User: The target is a helix-turn-helix protein from Mycobacteriales, possibly just one domain of it: MSQQYGHAHAARPIAPPQRAARRAPINSEELNELPTIKGRDEAVAFVKDRLGVPMTPTRMRAAIERRELPVFKISGANYLTEKDLYLWILSLATPSKGGAA

The starting design is a 79-residue minibinder: SKREYSERELTMFVIIYEEYRMRKPGFSPPGGDAEELLRALREEGISREELLRFLRKLERNVKDPEIKRDVRWLIRRVQ

The two are predicted to dock like this:
Amino acid sequence: MSQQYGHAHAARPIAPPQRAARRAPINSEELNELPTIKGRDEAVAFVKDRLGVPMTPTRMRAAIERRELPVFKISGANYLTEKDLYLWILSLATPSKGGAA
Amino acid sequence: SKREYSERELTMFVIIYEEYRMRKPGFSPPGGDAEELLRALREEGISREELLRFLRKLERNVKDPEIKRDVRWLIRRVQ
Repeated sequence: MSQQYGHAHAARPIAPPQRAARRAPINSEELNELPTIKGRDEAVAFVKDRLGVPMTPTRMRAAIERRELPVFKISGANYLTEKDLYLWILSLATPSKGGAA
Repeated sequence: SKREYSERELTMFVIIYEEYRMRKPGFSPPGGDAEELLRALREEGISREELLRFLRKLERNVKDPEIKRDVRWLIRRVQ
């Protein structure tokens, strides 16, 4: 929103490509541990709207299918918790982690 | 994440949560909504006492204010 009304990628002062999890720090104690997030699309919305991290449905689906974070399958649907999504995003903010494995 | 809730408790939560979410926009003040939920849960083998014990645990532990408010409302209806 603070852009200079031109369609300007440069309206942001030195916008880094992305700031995983750090862009919108929520008090993690307020993130619930209950499976209130139903499916890929709600998970994407939570990550984008509450955590401020770009997320595509394709990436989220892959994470769910590969069990990169805990997934609760209940009555044929996948449920996720806010806290698990947050911790998962934090793990993505450590770019050298995959290289160390 | 550390699990404070058993799989039975989480299953119960999802059933309650889905029923409540579906009714929230048109939630009617007649007290029958809580009784319908209780009936549905009993058909799934969940007694009033089990439900109440779970709801009290939720009230103590949950941080999300929207869920906490819904849980408190349900406790008042279930008691």

Which site are we looking at?

Model: It spans the target's loop residues E29, E33 to K38, P70 and T81, strand residues F72, I74 and Y79, and helix residues E42 and D84. All structures and outcomes here come from a prediction model, so real binding may differ. Each candidate edits the binder and is compared with the baseline, the best design so far. That is initially the starting design, which the model cannot place on the target with confidence.

User: The first candidate has V to F at position 14 and Y to F at 17, both in helix 1, plus K to Y at loop position 63. How does it fare?

Model: Without a reliable pose, none of the old residues has a known partner. The candidate ranks lower and its placement is also uncertain, so the edits are dropped.

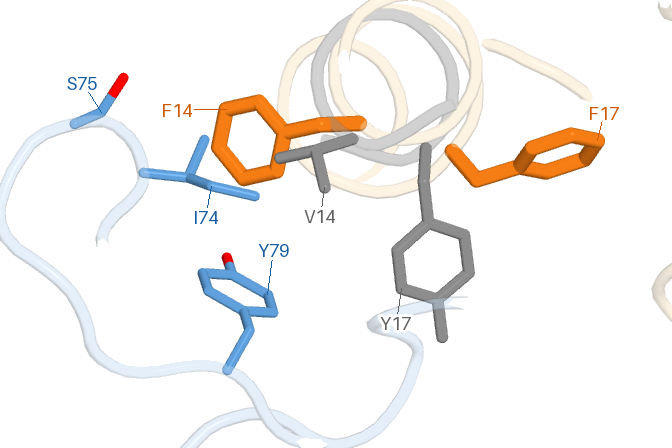
V to F at 14 and Y to F at 17 near target I74, S75 and Y79, with the old binder laid onto the new pose, old side chains gray, new ones orange and target residues blue. Here and below, any dashes link polar atoms that lie close in one sampled model; some don't hold up in repeat predictions, and the text doesn't count them.

User: What about F to H at position 13 and R to E at 21, both in helix 1?

Model: Neither old residue has dependable contacts. The pair is predicted to be harmful and is discarded. It makes a ring more polar and reverses a charge, but no clear pose emerges to show which matters.

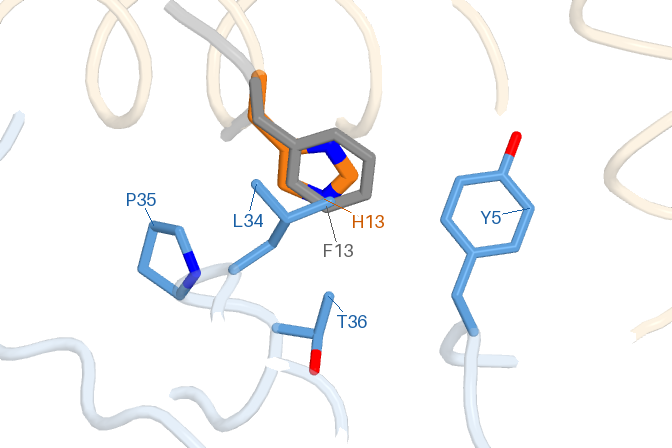
F to H at 13 near target L34, P35 and T36, with the old binder laid onto the new pose.

User: And F to L at position 13 with E to D at 18?

Model: What these helix 1 residues touch is unknown. The calculation disfavors the candidate, so the baseline stands. Both side chains shrink while keeping their broad character, and the binder remains unplaced.

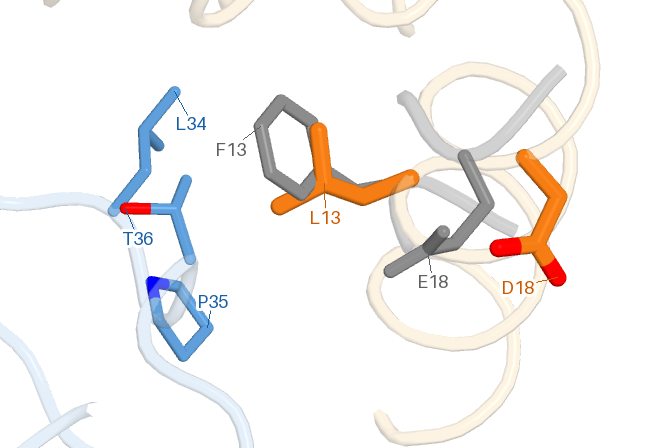
F to L at 13 and E to D at 18 near target L34, P35 and T36, with the old binder laid onto the new pose.

User: Suppose we make F to M at position 13, K to E at 63 and D to E at 64.

Model: Loop residues K63 and D64, like F13, have no established partners. This is a poorer predicted binder and is set aside. With its pose unresolved, I cannot separate the lost ring from the more acidic loop.

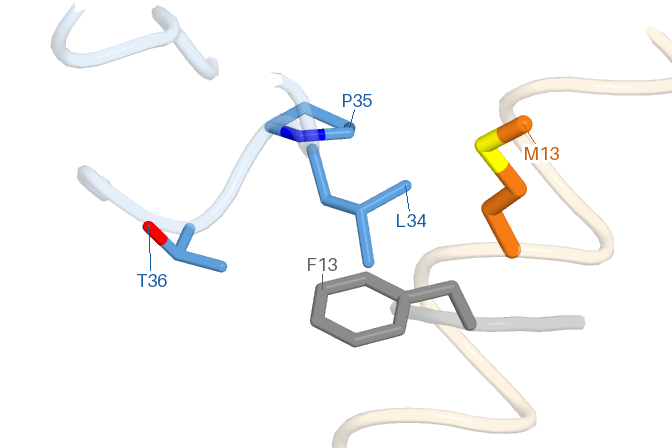
F to M at 13 beside target L34, P35 and T36.

User: What does R to M at position 3 do alone?

Model: R3 sits in the opening loop, with no contacts I can trust. The edit ranks lower and is not kept. It removes a positive charge, but there is no firm pose to explain the effect.

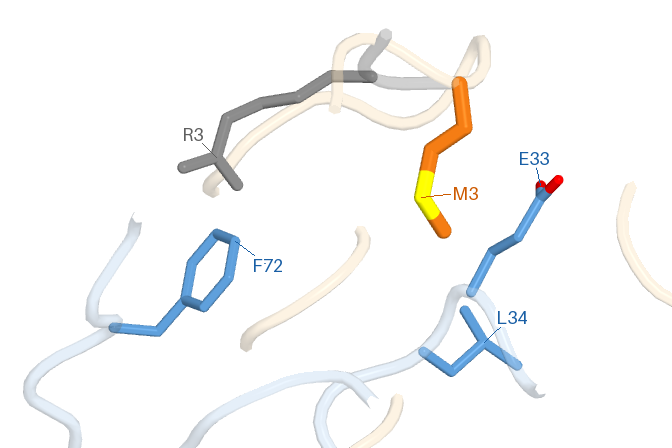
R to M at 3 near target E33, L34 and F72.

User: How about Y to D at position 5, L to Q at 10 and D to E at 64?

Model: Y5 and D64 are in loops and L10 is in helix 1, all without known contacts. The model disfavors the set, leaving the baseline unchanged. Losing hydrophobic surface at 5 and 10 might be the cost, though the placement is too uncertain to tell.

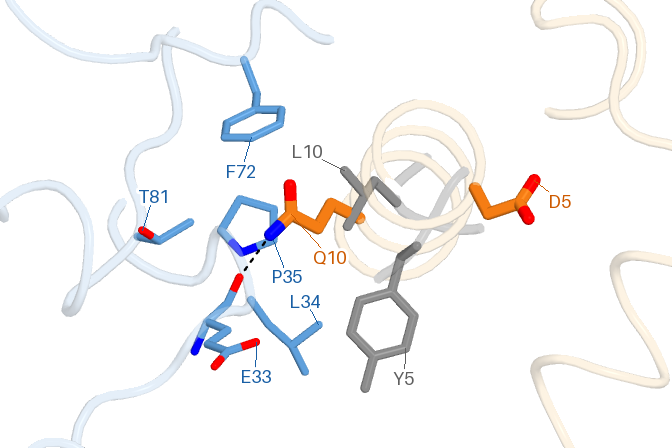
L to Q at 10 and Y to D at 5 near target E33, L34, P35, F72 and T81.

User: Next is Y to Q at position 17, E to Q at 18 and S to E at 28.

Model: I cannot assign partners to the helix 1 pair or to loop residue S28. This candidate is predicted to bind more weakly and is dropped. It has no settled pose to offer an explanation.

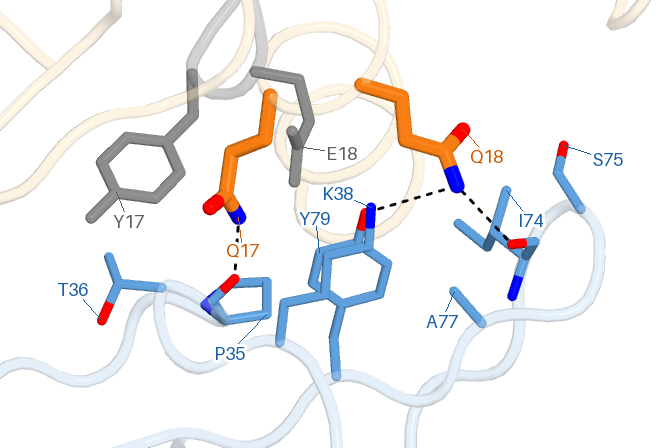
E to Q at 18 and Y to Q at 17 near target T36, K38, I74 and Y79.

User: And R to L at position 3, Y to H at 17 and L to E at 58?

Model: These lie in the opening loop, helix 1 and helix 3, again with contacts unknown. Together they are predicted to be harmful, so the starting design stays. The pose is still unreliable. A charge in place of leucine could disturb the binder's own fold, but that is conjecture.

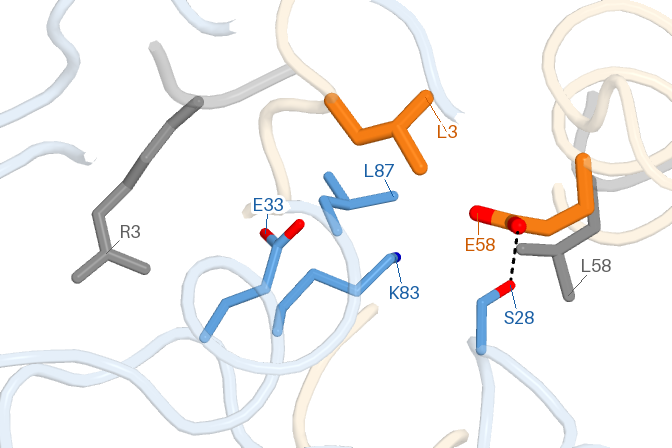
R to L at 3 and L to E at 58 near target S28, E33, K83 and L87, with the old binder laid onto the new pose.

User: What happens with E to R at position 4 and Y to F at 5?

Model: Both old residues are in the opening loop, without defined contacts. The candidate ranks higher and becomes the baseline. The model now places the binder confidently: R4 lies against target E33 and forms a salt bridge with it, while F5 rests on target L34. Turning possible repulsion from E33 into attraction is a plausible reason, though neither edit is tested alone.

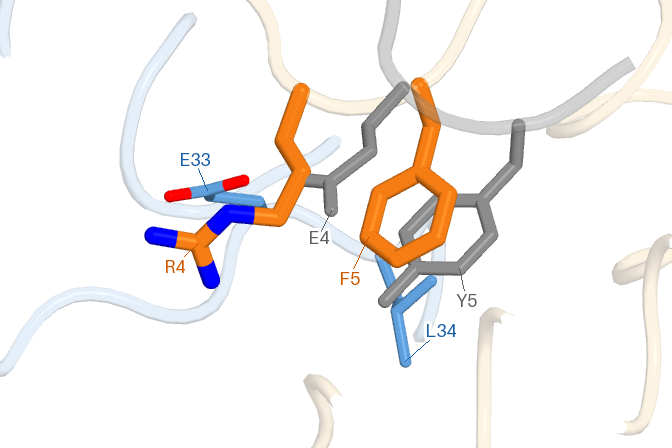
E to R at 4 and Y to F at 5 beside target E33 and L34.

User: From there, what about F to M at position 5 and F to M at 13?

Model: F5 touches target L34, and F13 covers target L34, P35 and T36. The result is a far poorer predicted binder, and both rings are retained. The confident pose disappears. Flexible methionine may not replace a broad, rigid face against this target loop, although either edit could be responsible.

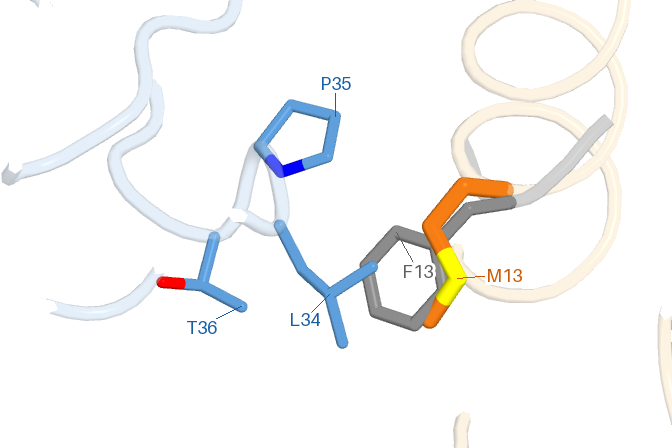
F to M at 13 near target L34, P35 and T36, with the variant laid onto the earlier design's pose.

User: And R to E at position 4 with L to K at 10?

Model: R4 pairs with target E33, while L10 nestles against target L34, P35 and F72. This ranks far lower and is discarded. The model can no longer settle on a pose. An acid facing E33 and a charge on a hydrophobic patch are both likely liabilities, but their shares are unknown.

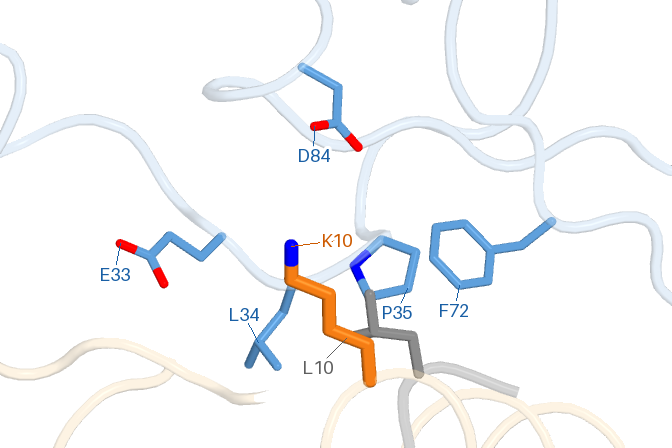
L to K at 10 near target E33, L34, P35, F72 and D84.

User: What about L to F at position 10 alone?

Model: The leucine touches target L34, P35 and F72. With phenylalanine, the binder is predicted to bind much more tightly, and this becomes the baseline. F10 meets target P35, F72 and T81, and binder R3 now reaches target F72. The larger ring probably fills this mostly nonpolar patch better. The gain comes even though binder Y17 loses contact with target Y79, and binder E18 loses its salt bridge to target K38.

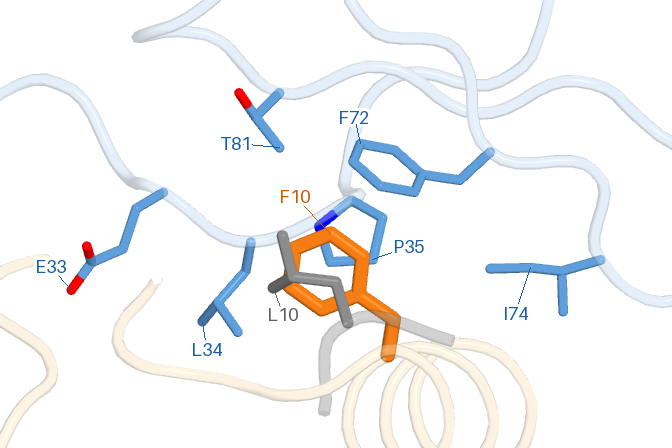
L to F at 10 among target L34, P35, F72, I74 and T81.

User: And F to V at position 10?

Model: F10 sits against target P35, F72 and T81. The calculation strongly disfavors valine, so F10 stays. No reliable pose survives. Valine is hydrophobic but probably too short to span the patch, and it also suits helices less well. The order of F, then L, then V suggests that size matters here.

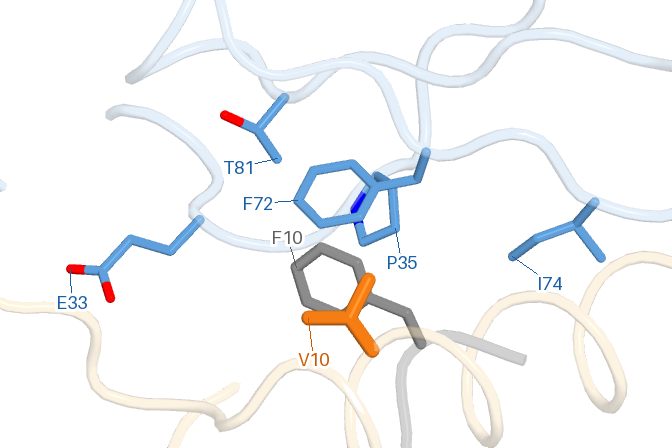
F to V at 10 near target P35, F72, I74 and T81.

User: Consider F to Y at position 5, F to Y at 13 and Y to R at 17.

Model: F5 contacts target L34, F13 lies over target L34, P35 and T36, and Y17 only grazes target T36. The set is predicted to be helpful, and all three edits enter the baseline. Y5, the starting residue restored, touches target E33 as well as L34. Y13 keeps the same partners, and R17 hydrogen-bonds to the backbone of target T36. Arginine's long reach and hydrogen-bond donors may suit that exposed loop. However, the pose shifts and binder L58 leaves target L34, so no single edit can take the credit.

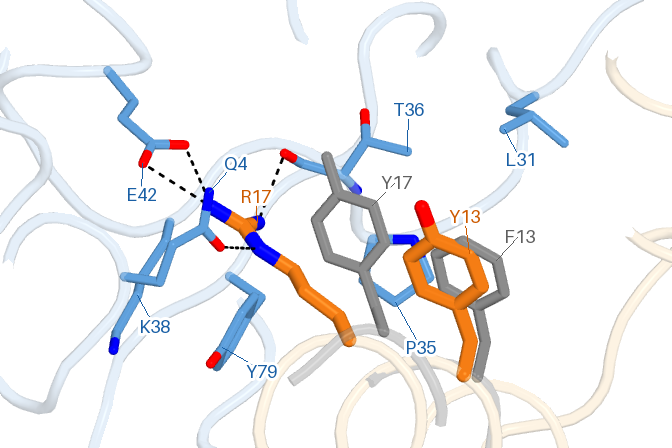
F to Y at 13 and Y to R at 17 near target P35, T36, K38 and Y79, with the old binder laid onto the new pose.

User: What does P to S at position 30 do?

Model: P30 is in a loop and has no lasting contact with the target. The edit is predicted to be harmless, ranking about level, and the baseline keeps proline. S30 makes no stable contact either, which may explain the indifference. The pose does move, and binder R4 no longer lies snugly against target E33.

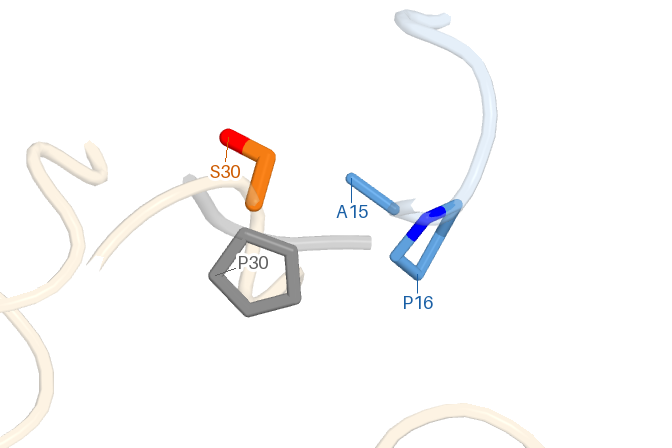
P to S at 30 with target A15 and P16, the old binder laid onto the new pose.

User: And Y to F at position 5 with F to Y at 10?

Model: Y5 touches target E33 and L34, and in this baseline F10 touches target L34, P35, F72 and T81. The candidate ranks lower and is not adopted. Y10 keeps those partners and adds a hydrogen bond to the backbone of target E33, and binder L58 returns to target L34. F5, however, loses E33. That loss, or the cost of taking a hydroxyl out of water at 10, might outweigh the gains, but the contacts do not settle it.

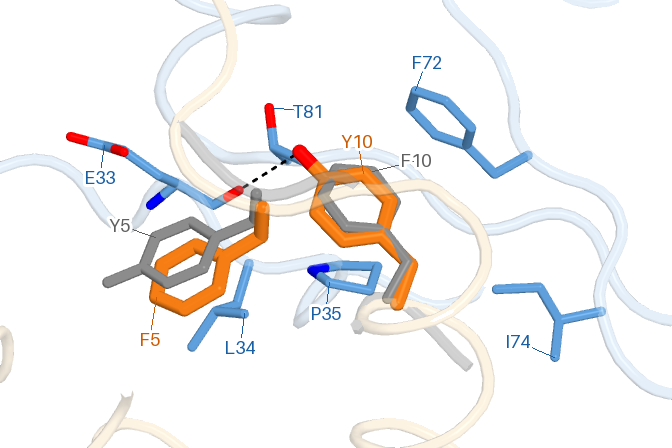
F to Y at 10 and Y to F at 5 among target E33, L34, P35, F72 and T81.

User: Which design is best overall?

Model: The current baseline, which ranks far higher than the start and has a confidently predicted interface. Its net edits are E to R at position 4, L to F at 10, F to Y at 13 and Y to R at 17.

Its sequence is: SKRRYSEREFTMYVIIREEYRMRKPGFSPPGGDAEELLRALREEGISREELLRFLRKLERNVKDPEIKRDVRWLIRRVQ

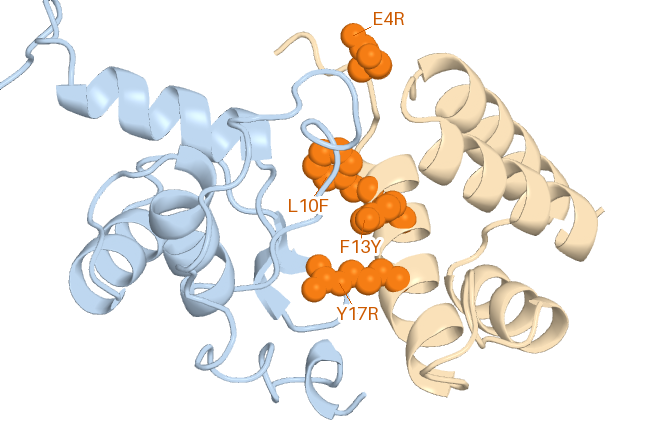
The whole final complex, with the target pale blue, the binder pale orange and side chains that differ from the start as orange spheres.

User: So what does this target want from a binder?

Model: The predictions favor a hydrophobic center with charged edges, supplied by the binder's opening loop and helix 1. The clearest preference is a large nonpolar ring at position 10, with phenylalanine against target L34, P35, F72 and T81. Aromatic rings at 5 and 13 cover the target's E33 to T36 loop, although the evidence for them comes from combined edits.

At the edges, the favored design has arginines at 3 and 4 pairing with target D84 and E33, and arginine at 17 bonding to the backbone of target T36. Binder E18 pairs with target K38 again and hydrogen-bonds to target Y79. Binder R3 and E7 also touch target F72, and binder V14 meets target P35, I74 and Y79. These supporting contacts are less well tested.

The predictions argue against a small side chain at 10. More tentatively, they disfavor a charged or polar one there, an acid at 4, and trading the rings at 5 and 13 for flexible chains.